# Side-chain changes in a minibinder for 6-carboxy-5,6,7,8-tetrahydropterin synthase

Target, from a Deltaproteobacteria bacterium: MIWLTVRFSFEAAHERPEGPQRCRNLHGHGYKLFVTVGGDGGDPLEPDGVRRIVEAHVLRALHNRNLNEILPDVSLEGVTRWIWGRLRGKIPCLWEIRLFETPDVCIAYRGEGDGGNPTAGLTPPAPTIPSTPQG

Starting minibinder, 74 residues: MTKEEQKKVVREVFKDLEKLNKEYGEKDPEIEGVIRIIRNIGEELLKDKAEDPDESFKRYINFYLKLAKNLKNQ

The predicted pose of the binder on its target:
């Protein structure tokens, strides 16, 4: 089985009025998004196919935006779940996304709502790649 | 507001963004991130790359005013 991971970058701002005091003011992040496809579901998309879908459905919506105007939950988990929802059903064999808010902090999500994966831990994790800061 | 009037305002805000970056952004990556986003929107306007210049200009001003208010209240 062959796994394909494609990396993306986007800039976005958010504020969390109900969060810690530091997070209540508008602040900006350079997000790094890793999209992994493949596994048992069939042939993965080519890298350019993955790029086109992610750019059209995620980056165009989020890049240079105030996330509070777009998303119901602007936490790292909320942004990650929203991205999954935008890609699910558009990218065949979508396995995992990883979203970095800073170089040191990421969330990995493999879609518990995929219908076909009710038992966590029975399928070996997809290979991961180390995060690398990029400018 | 005409496109040229919008661009004039964009350039005036860029000067203040440079000042805010020196005073606040160089010390705080999260503030620098907002300044960078505002600058990105402004550059699209200056280069006539915005799909909807009036909406982009509104977003630019709203971002800038919110940042300025946050920094003034700190």
């Amino acid at each position: 089985m062959i796994w394909l991971t494609v990396r993306f970058s986007f800039e976005a701002a958010h504020e969390r009025p109900e969060g810690p005091q530091r997070c209540r003011n508008l602040h900006g992040h350079g997000y790094k998004l890793f999209v992994t496809v493949g596994g048992d579901g069939g042939d993965p998309l080519e890298p350019d196919g993955v790029r086109r879908i992610v750019e059209a459905h995620v980056l165009r919506a989020l890049h240079n935006r105030n996330l509070n105007e777009i998303l119901p939950d602007v936490s790292l988990e909320g942004v990650t779940r929203w991205i999954w929802g935008r890609l699910r059903g558009k990218i065949p064999c979508l396995w995992e996304i990883r979203l970095f808010e800073t170089p040191d902090v990421c969330i990995a999500y493999r879609g518990e709502g995929d219908g076909g994966n009710p038992t966590a831990g029975l399928t070996p994790p997809a290979p991961t790649i180390p995060s690398t800061p990029q400018g | 507001m005409t496109k040229e009037e919008q661009k004039k305002v964009v350039r005036e805000v860029f000067k203040d963004l440079e000042k805010l970056n020196k005073e606040y952004g160089e010390k705080d990556p999260e503030i620098e991130g907002v300044i960078r986003i505002i600058r990105n929107i402004g550059e699209e306007l200056l280069k006539d790359k915005a799909e909807d210049p009036d909406e982009s200009f509104k977003r630019y001003i709203n971002f800038y005013l919110k940042l300025a208010k946050n920094l003034k209240n700190q």

The site on the target spans the strand segments Glu11–Ala13 and His27–Gly30, the loop residues Glu15, Asn25, Leu26 and His63–Asn66, and the helical residues Arg60 and Glu69. The binder meets it mainly with helices 2 and 3.

All structures and binding effects here are computed estimates that only experiments could confirm. Each mutant is built on, and compared with, the best design so far, called the incumbent. Changes always refer to binder residues.

## Helix 2 and the target's strands

A first look at Glu26Asp/Glu30Asp/Arg59Gln suggests that it hurts predicted binding. In helix 2, Asp30 keeps the backbone hydrogen bond to target Gly28 and the packing on His27, but no longer reaches His29. In helix 3, Gln59 still rests on target Arg65 but loses arginine's hydrogen bond to the Asn64 backbone. Position 26, in helix 1, makes no lasting contact either way. Either loss could matter, and new packing of binder Ile41 on target Asn64 does not compensate.

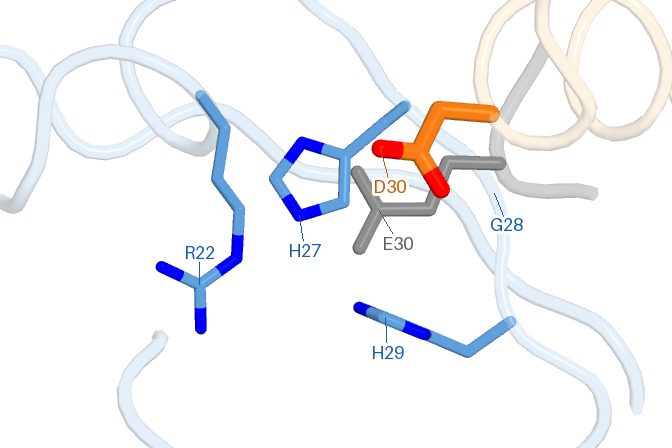
Glu30Asp beside target His27, Gly28 and His29, with the old side chain gray, the new one orange and target residues blue. Here and below, any dashes link polar atoms that lie close in one sampled model; the discussion ignores those that don't recur across predictions.

For Glu30Gln, predicted affinity is about maintained. Glutamine also gives up target His29 while keeping His27 and the backbone bond to Gly28. Neither the negative charge nor the His29 contact therefore seems essential. The incumbent stays.

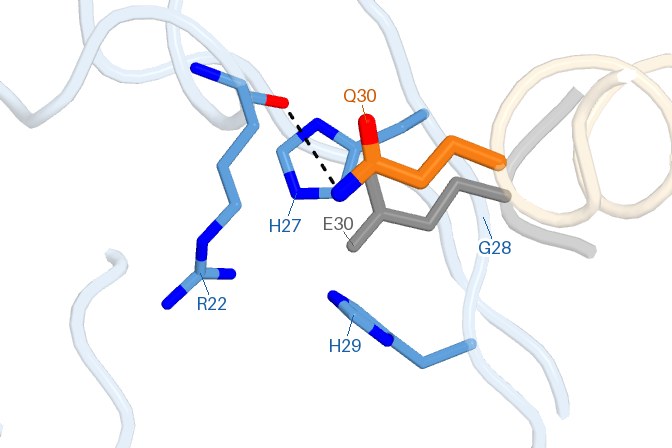
Glu30Gln with target Arg22, His27, Gly28 and His29.

The Val34Ala mutant is predicted to bind more weakly than the incumbent. Valine, in helix 2, packs against target Leu26 and His27, whereas alanine reaches only His27. The lost methyl groups probably leave the leucine's hydrophobic surface less well covered.

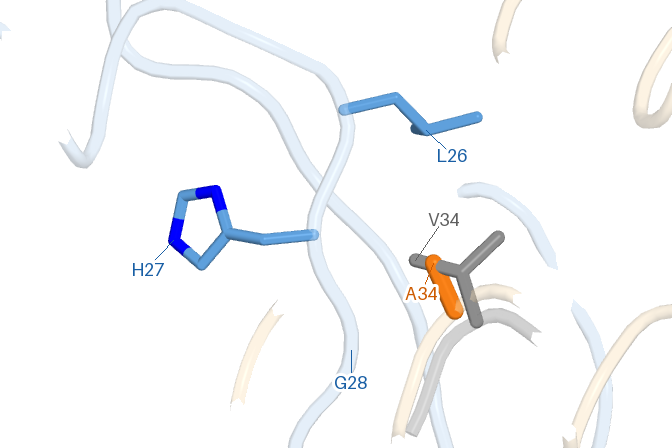
Val34Ala facing target Leu26, His27 and Gly28.

With Arg36Glu, computed binding comes out weaker. The helix 2 arginine lies against target Glu11 and forms a salt bridge with it. Glutamate removes both interactions and brings like charges together, which likely explains the decline.

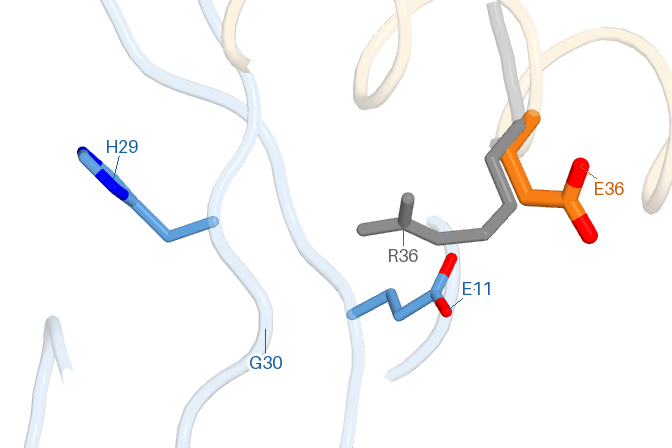
Arg36Glu near target Glu11, His29 and Gly30.

Glu30Ile/Asn70Tyr seems to hurt modelled binding. Ile30 packs on target His27, but the His29 contact and the backbone bond to Gly28 are gone. In helix 3, Tyr70 retains contact with target Asn25 but loses asparagine's hydrogen bond to the Leu26 backbone. Both positions trade hydrogen bonding for bulk, and their effects cannot be separated.

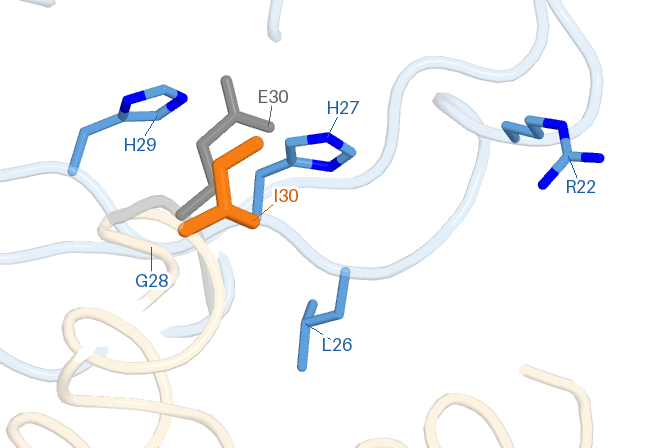
Glu30Ile with target Leu26, His27, Gly28 and His29.

For Asn40Leu/Arg59Lys, predicted affinity is greatly worsened, and the mutant cannot be placed reliably on the target. In the incumbent, Asn40 of helix 2 packs against and hydrogen-bonds to target Asn64, while binder Arg59 bonds to that residue's backbone. Leucine's side chain cannot hydrogen-bond and lysine is shorter than arginine, so the pair may undo the hold on Asn64 from both sides.

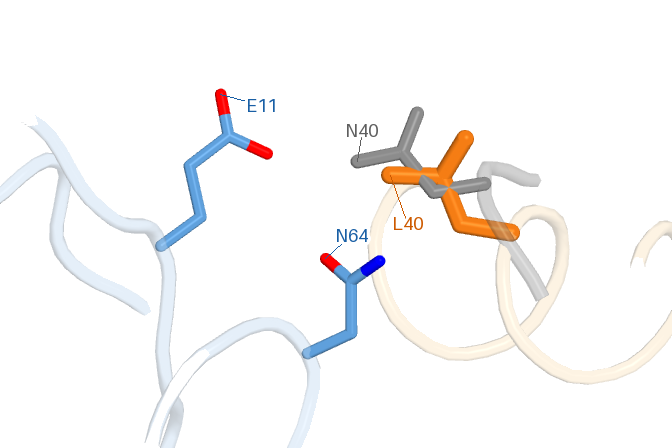
Asn40Leu near target Glu11 and Asn64.

## Hydrophobic packing and charged pairs

The Phe63Ala mutant is expected to bind more weakly than the incumbent. The helix 3 ring lies against target Ala13, Leu26, Arg65 and Asn66, whereas alanine merely grazes Leu26. Binder Arg59 also loses its bond to the target Asn64 backbone, so the ring may both fill space and steady its neighbors.

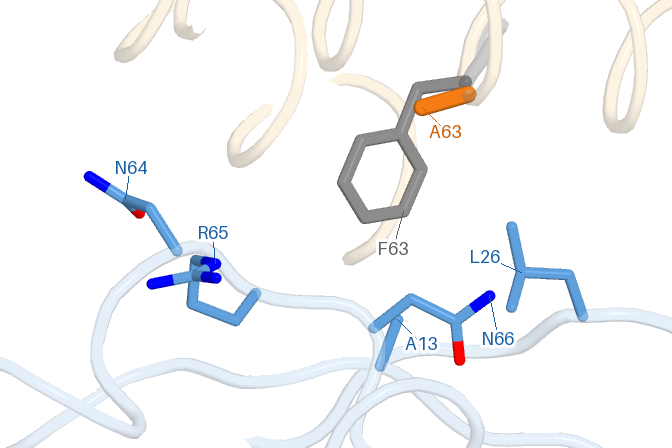
Phe63Ala among target Ala13, Leu26, Asn64, Arg65 and Asn66.

With Ile37Leu/Glu51Trp, computed binding comes out far weaker, and no trustworthy bound arrangement emerges. In the incumbent, Ile37 of helix 2 packs against target Glu11, Ala12, Ala13 and Asn64, and the loop residue Glu51 forms a salt bridge with target Arg60. Leucine branches differently and tryptophan has no charge, so either could be responsible.

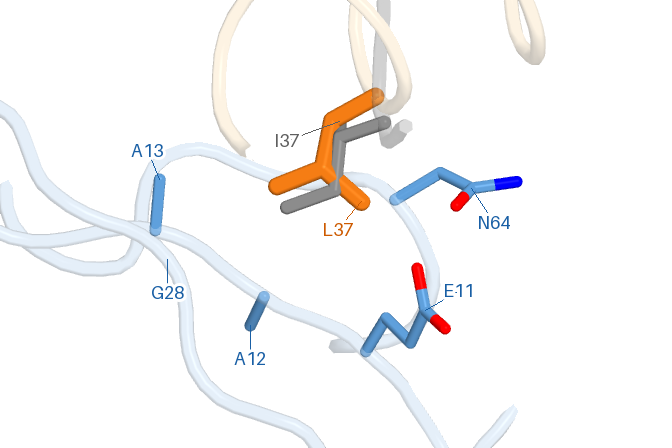
Ile37Leu with target Glu11, Ala12, Ala13 and Asn64.

Lys66Ala appears to hurt predicted binding. This helix 3 lysine lays its hydrocarbon chain against target Leu26 and pairs its charge with Glu15. Alanine only brushes Leu26, probably forfeiting both benefits.

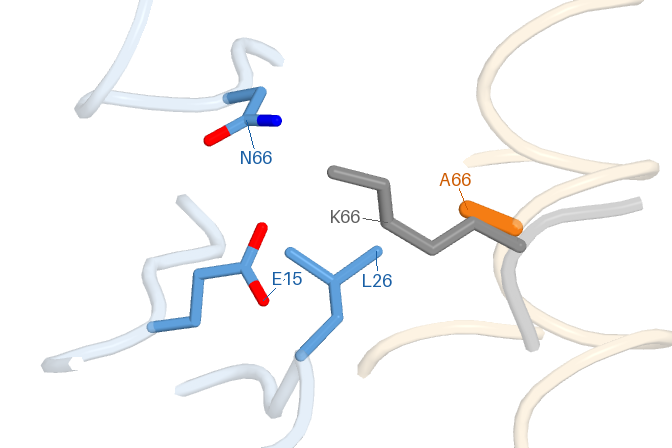
Lys66Ala beside target Glu15, Leu26 and Asn66.

For Glu44Lys/Lys66Glu, predicted affinity is worsened. Glu66 still packs on target Leu26, but sets a negative charge beside Glu15. Position 44 in helix 2 loses a faint contact with target Asn64, and binder Arg59 loses its bond to that residue's backbone. Although two charges are reversed together, the result fits a preference for a positive residue at 66.

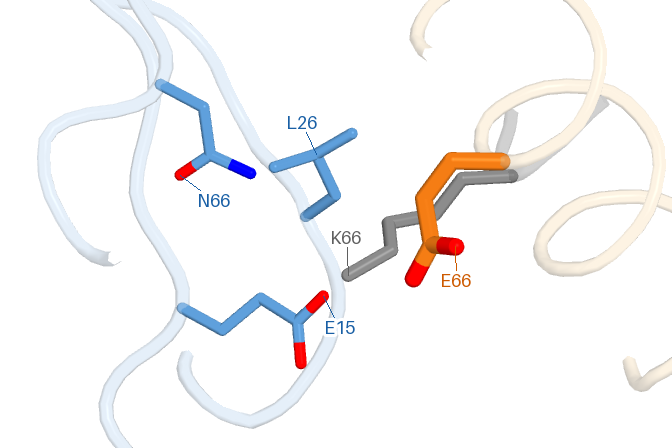
Lys66Glu beside target Glu15, Leu26 and Asn66.

## The edges of the interface

The Glu30Asn/Asn62Lys mutant is predicted to bind more strongly and becomes the incumbent. Asn30 keeps the contacts with target His27 and Gly28, though not His29. In helix 3, Asn62 has no persistent partner, but the longer, positive lysine forms a salt bridge with target Glu69. That bridge is a plausible source of the gain, although neither change is tested alone.

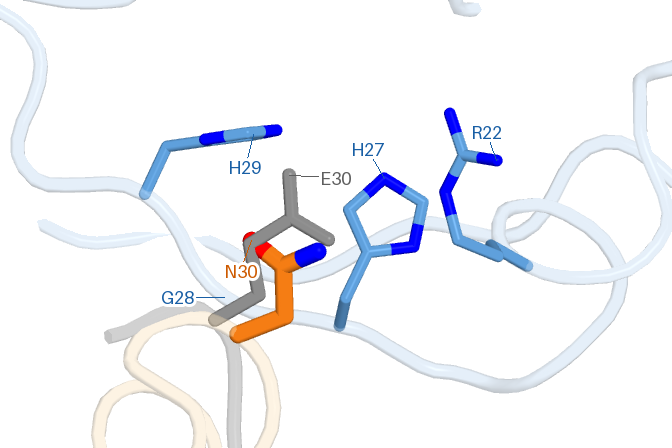
Glu30Asn with target Arg22, His27, Gly28 and His29.

With Glu44Arg, computed binding comes out weaker. Glutamate only skims target Asn64, and arginine finds no stable partner. So small a difference in contacts does not explain the decline.

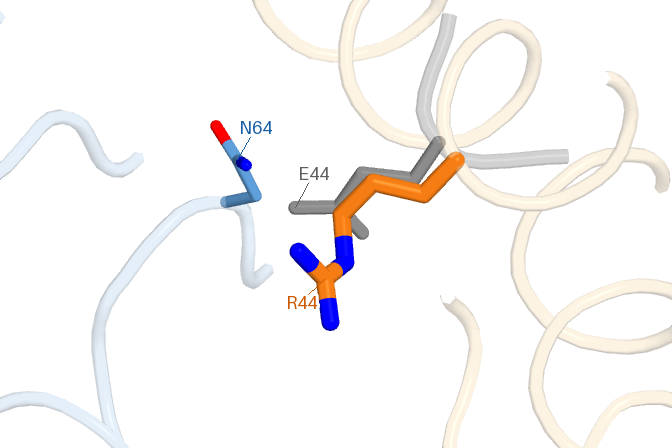
Glu44Arg near target Asn64.

Pro29Ser/Ile41Leu, both in helix 2, seems to hurt modelled binding. Serine loses proline's light touch on target Gly28, while leucine packs on Asn64 as isoleucine does. Farther away, binder Arg59 loses its bond to the target Asn64 backbone and binder Asn70 its packing on target Asn25. One or both changes may subtly shift how the binder sits.

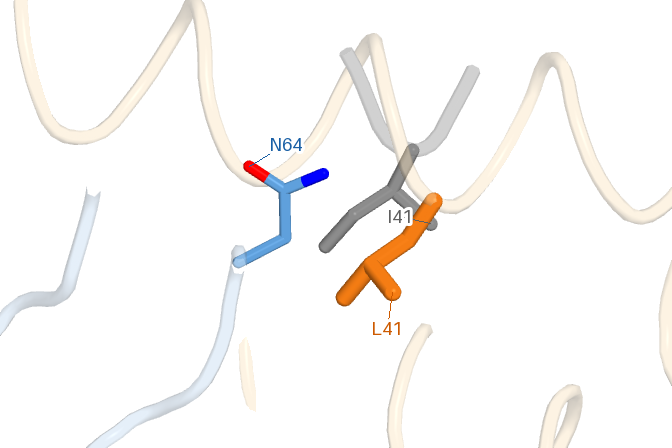
Ile41Leu against target Asn64.

For Asn70Asp, predicted affinity is improved, and this mutant is the new incumbent. Aspartate, nearly the same shape as asparagine, preserves the packing on target Asn25 and the hydrogen bond to the Leu26 backbone. Its charged carboxylate may accept that bond more strongly. Binder Lys66 also gains a hydrogen bond to the backbone of target Arg24.

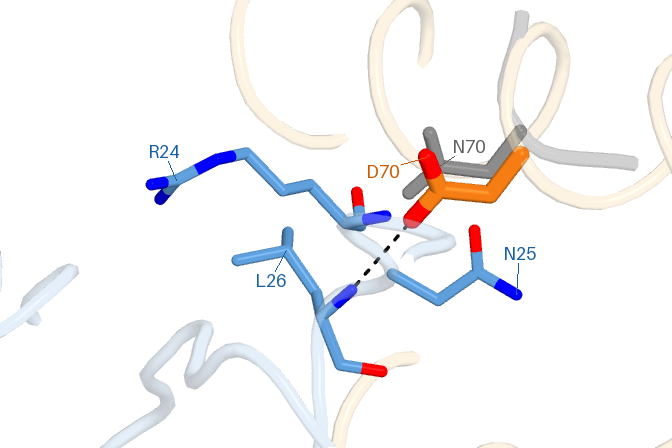
Asn70Asp beside target Arg24, Asn25 and Leu26.

The Glu12Ile/Asn30Gly/Tyr60Met mutant is expected to bind more strongly and takes over as the incumbent. Gly30 gives up packing on target His27 but keeps the backbone bond to Gly28. Positions 12 (helix 1) and 60 (helix 3) make no sustained target contact before or after. Binder Phe63 exchanges target Ala13 for Asn64, and binder Lys66 loses its bond to target Arg24. These contacts do not account for the gain, and no single change can be credited.

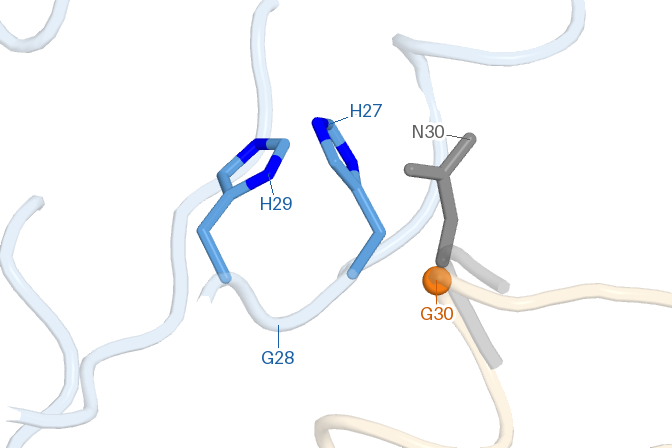
Asn30Gly with target His27, Gly28 and His29.

## The surface around target Asn64

With Phe63His/Asp70Asn, computed binding comes out weaker than for the incumbent. The smaller, more polar histidine hydrogen-bonds to the target Asn64 backbone and still packs on Asn66, but gives up packing on Leu26, Asn64 and Arg65. Binder Arg59 loses its own bond to that backbone. Asn70, which undoes an earlier gain, touches target Asn25 but here lacks the bond to Leu26. Both changes could contribute.

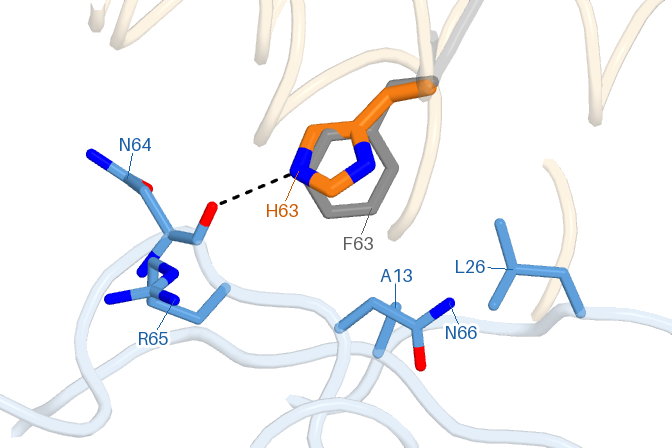
Phe63His among target Ala13, Leu26, Asn64, Arg65 and Asn66.

Pro29Ala/Ile37Met/Glu51Met appears to hurt predicted binding severely. Ala29 grazes target Gly28 as proline does. Met37 keeps isoleucine's partners and also reaches target Arg65, while Met51 loses the salt bridge to target Arg60. The missing bridge or a poorer fit of the flexible methionine at 37 could be the cause.

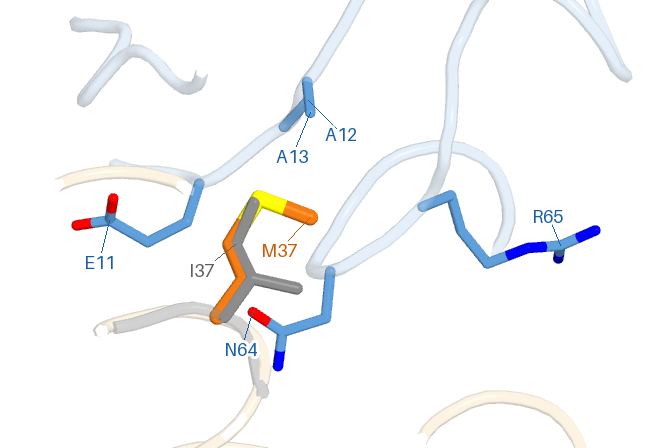
Ile37Met with target Glu11, Ala12, Ala13, Asn64 and Arg65.

For Ile37Gln, predicted affinity is greatly worsened. Glutamine packs on target Glu11, Ala12 and Asn64 and adds hydrogen bonds to the backbones of Ala12 and Ala13. It loses packing on Ala13, which binder Phe63 now touches. The new bonds probably fail to repay the cost of stripping water from a polar amide. Since leucine and methionine also occur only in much poorer mutants, isoleucine's shape may matter as well as its hydrophobicity.

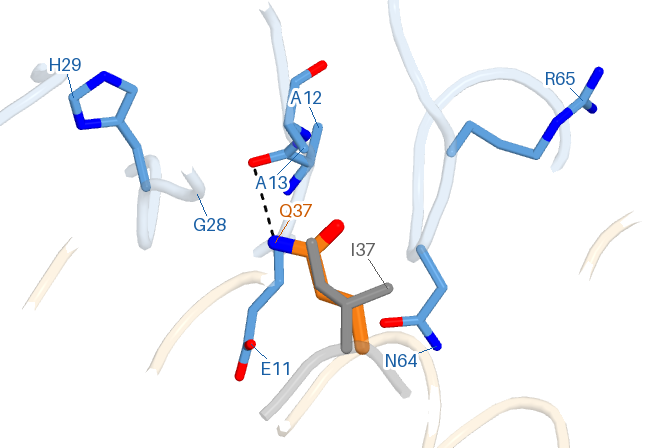
Ile37Gln with target Glu11, Ala12, Ala13, Asn64 and Arg65.

## The assembled interface

The best design carries Glu12Ile/Glu30Gly/Tyr60Met/Asn62Lys/Asn70Asp. It is predicted to bind far more strongly than the starting design, with a confidently modelled interface.

Its sequence: MTKEEQKKVVRIVFKDLEKLNKEYGEKDPGIEGVIRIIRNIGEELLKDKAEDPDESFKRMIKFYLKLAKDLKNQ

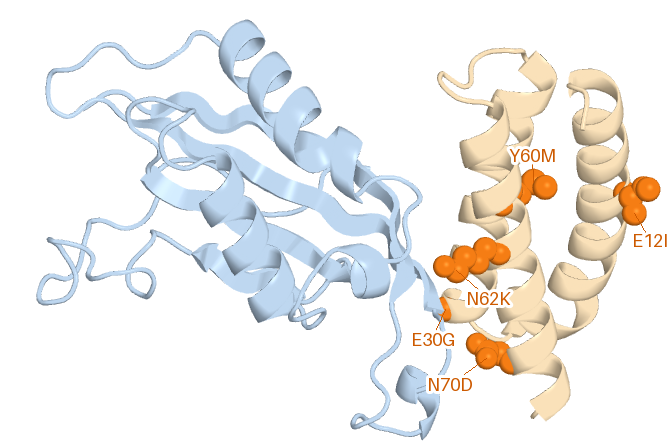
The whole final complex, with the target pale blue, the binder pale orange and side chains that differ from the start as orange spheres.

## What this target wants from a binder

The predictions favor a hydrophobic center: binder Ile37 against target Glu11–Ala13 and Asn64, with Val34 and Phe63 covering target Leu26. Shrinking either of the latter to alanine is unfavorable, and a polar glutamine at 37 is especially costly despite its added hydrogen bonds.

Around that center, they favor complementary charges, with binder Arg36 facing target Glu11 and binder Lys66 facing target Glu15. Acids at those positions are best avoided. The better designs also pair binder Lys62 with target Glu69 and binder Glu51 with target Arg60, though neither pair is tested in isolation.

Hydrogen bonds complete the modelled interface. Aspartate is preferred at binder position 70, beside the target Leu26 backbone. Binder Asn40 and Arg59 hold target Asn64 and appear worth keeping, on evidence from combined changes. Binder position 30 can do without a side chain, and what seems to count there is its backbone bond to target Gly28.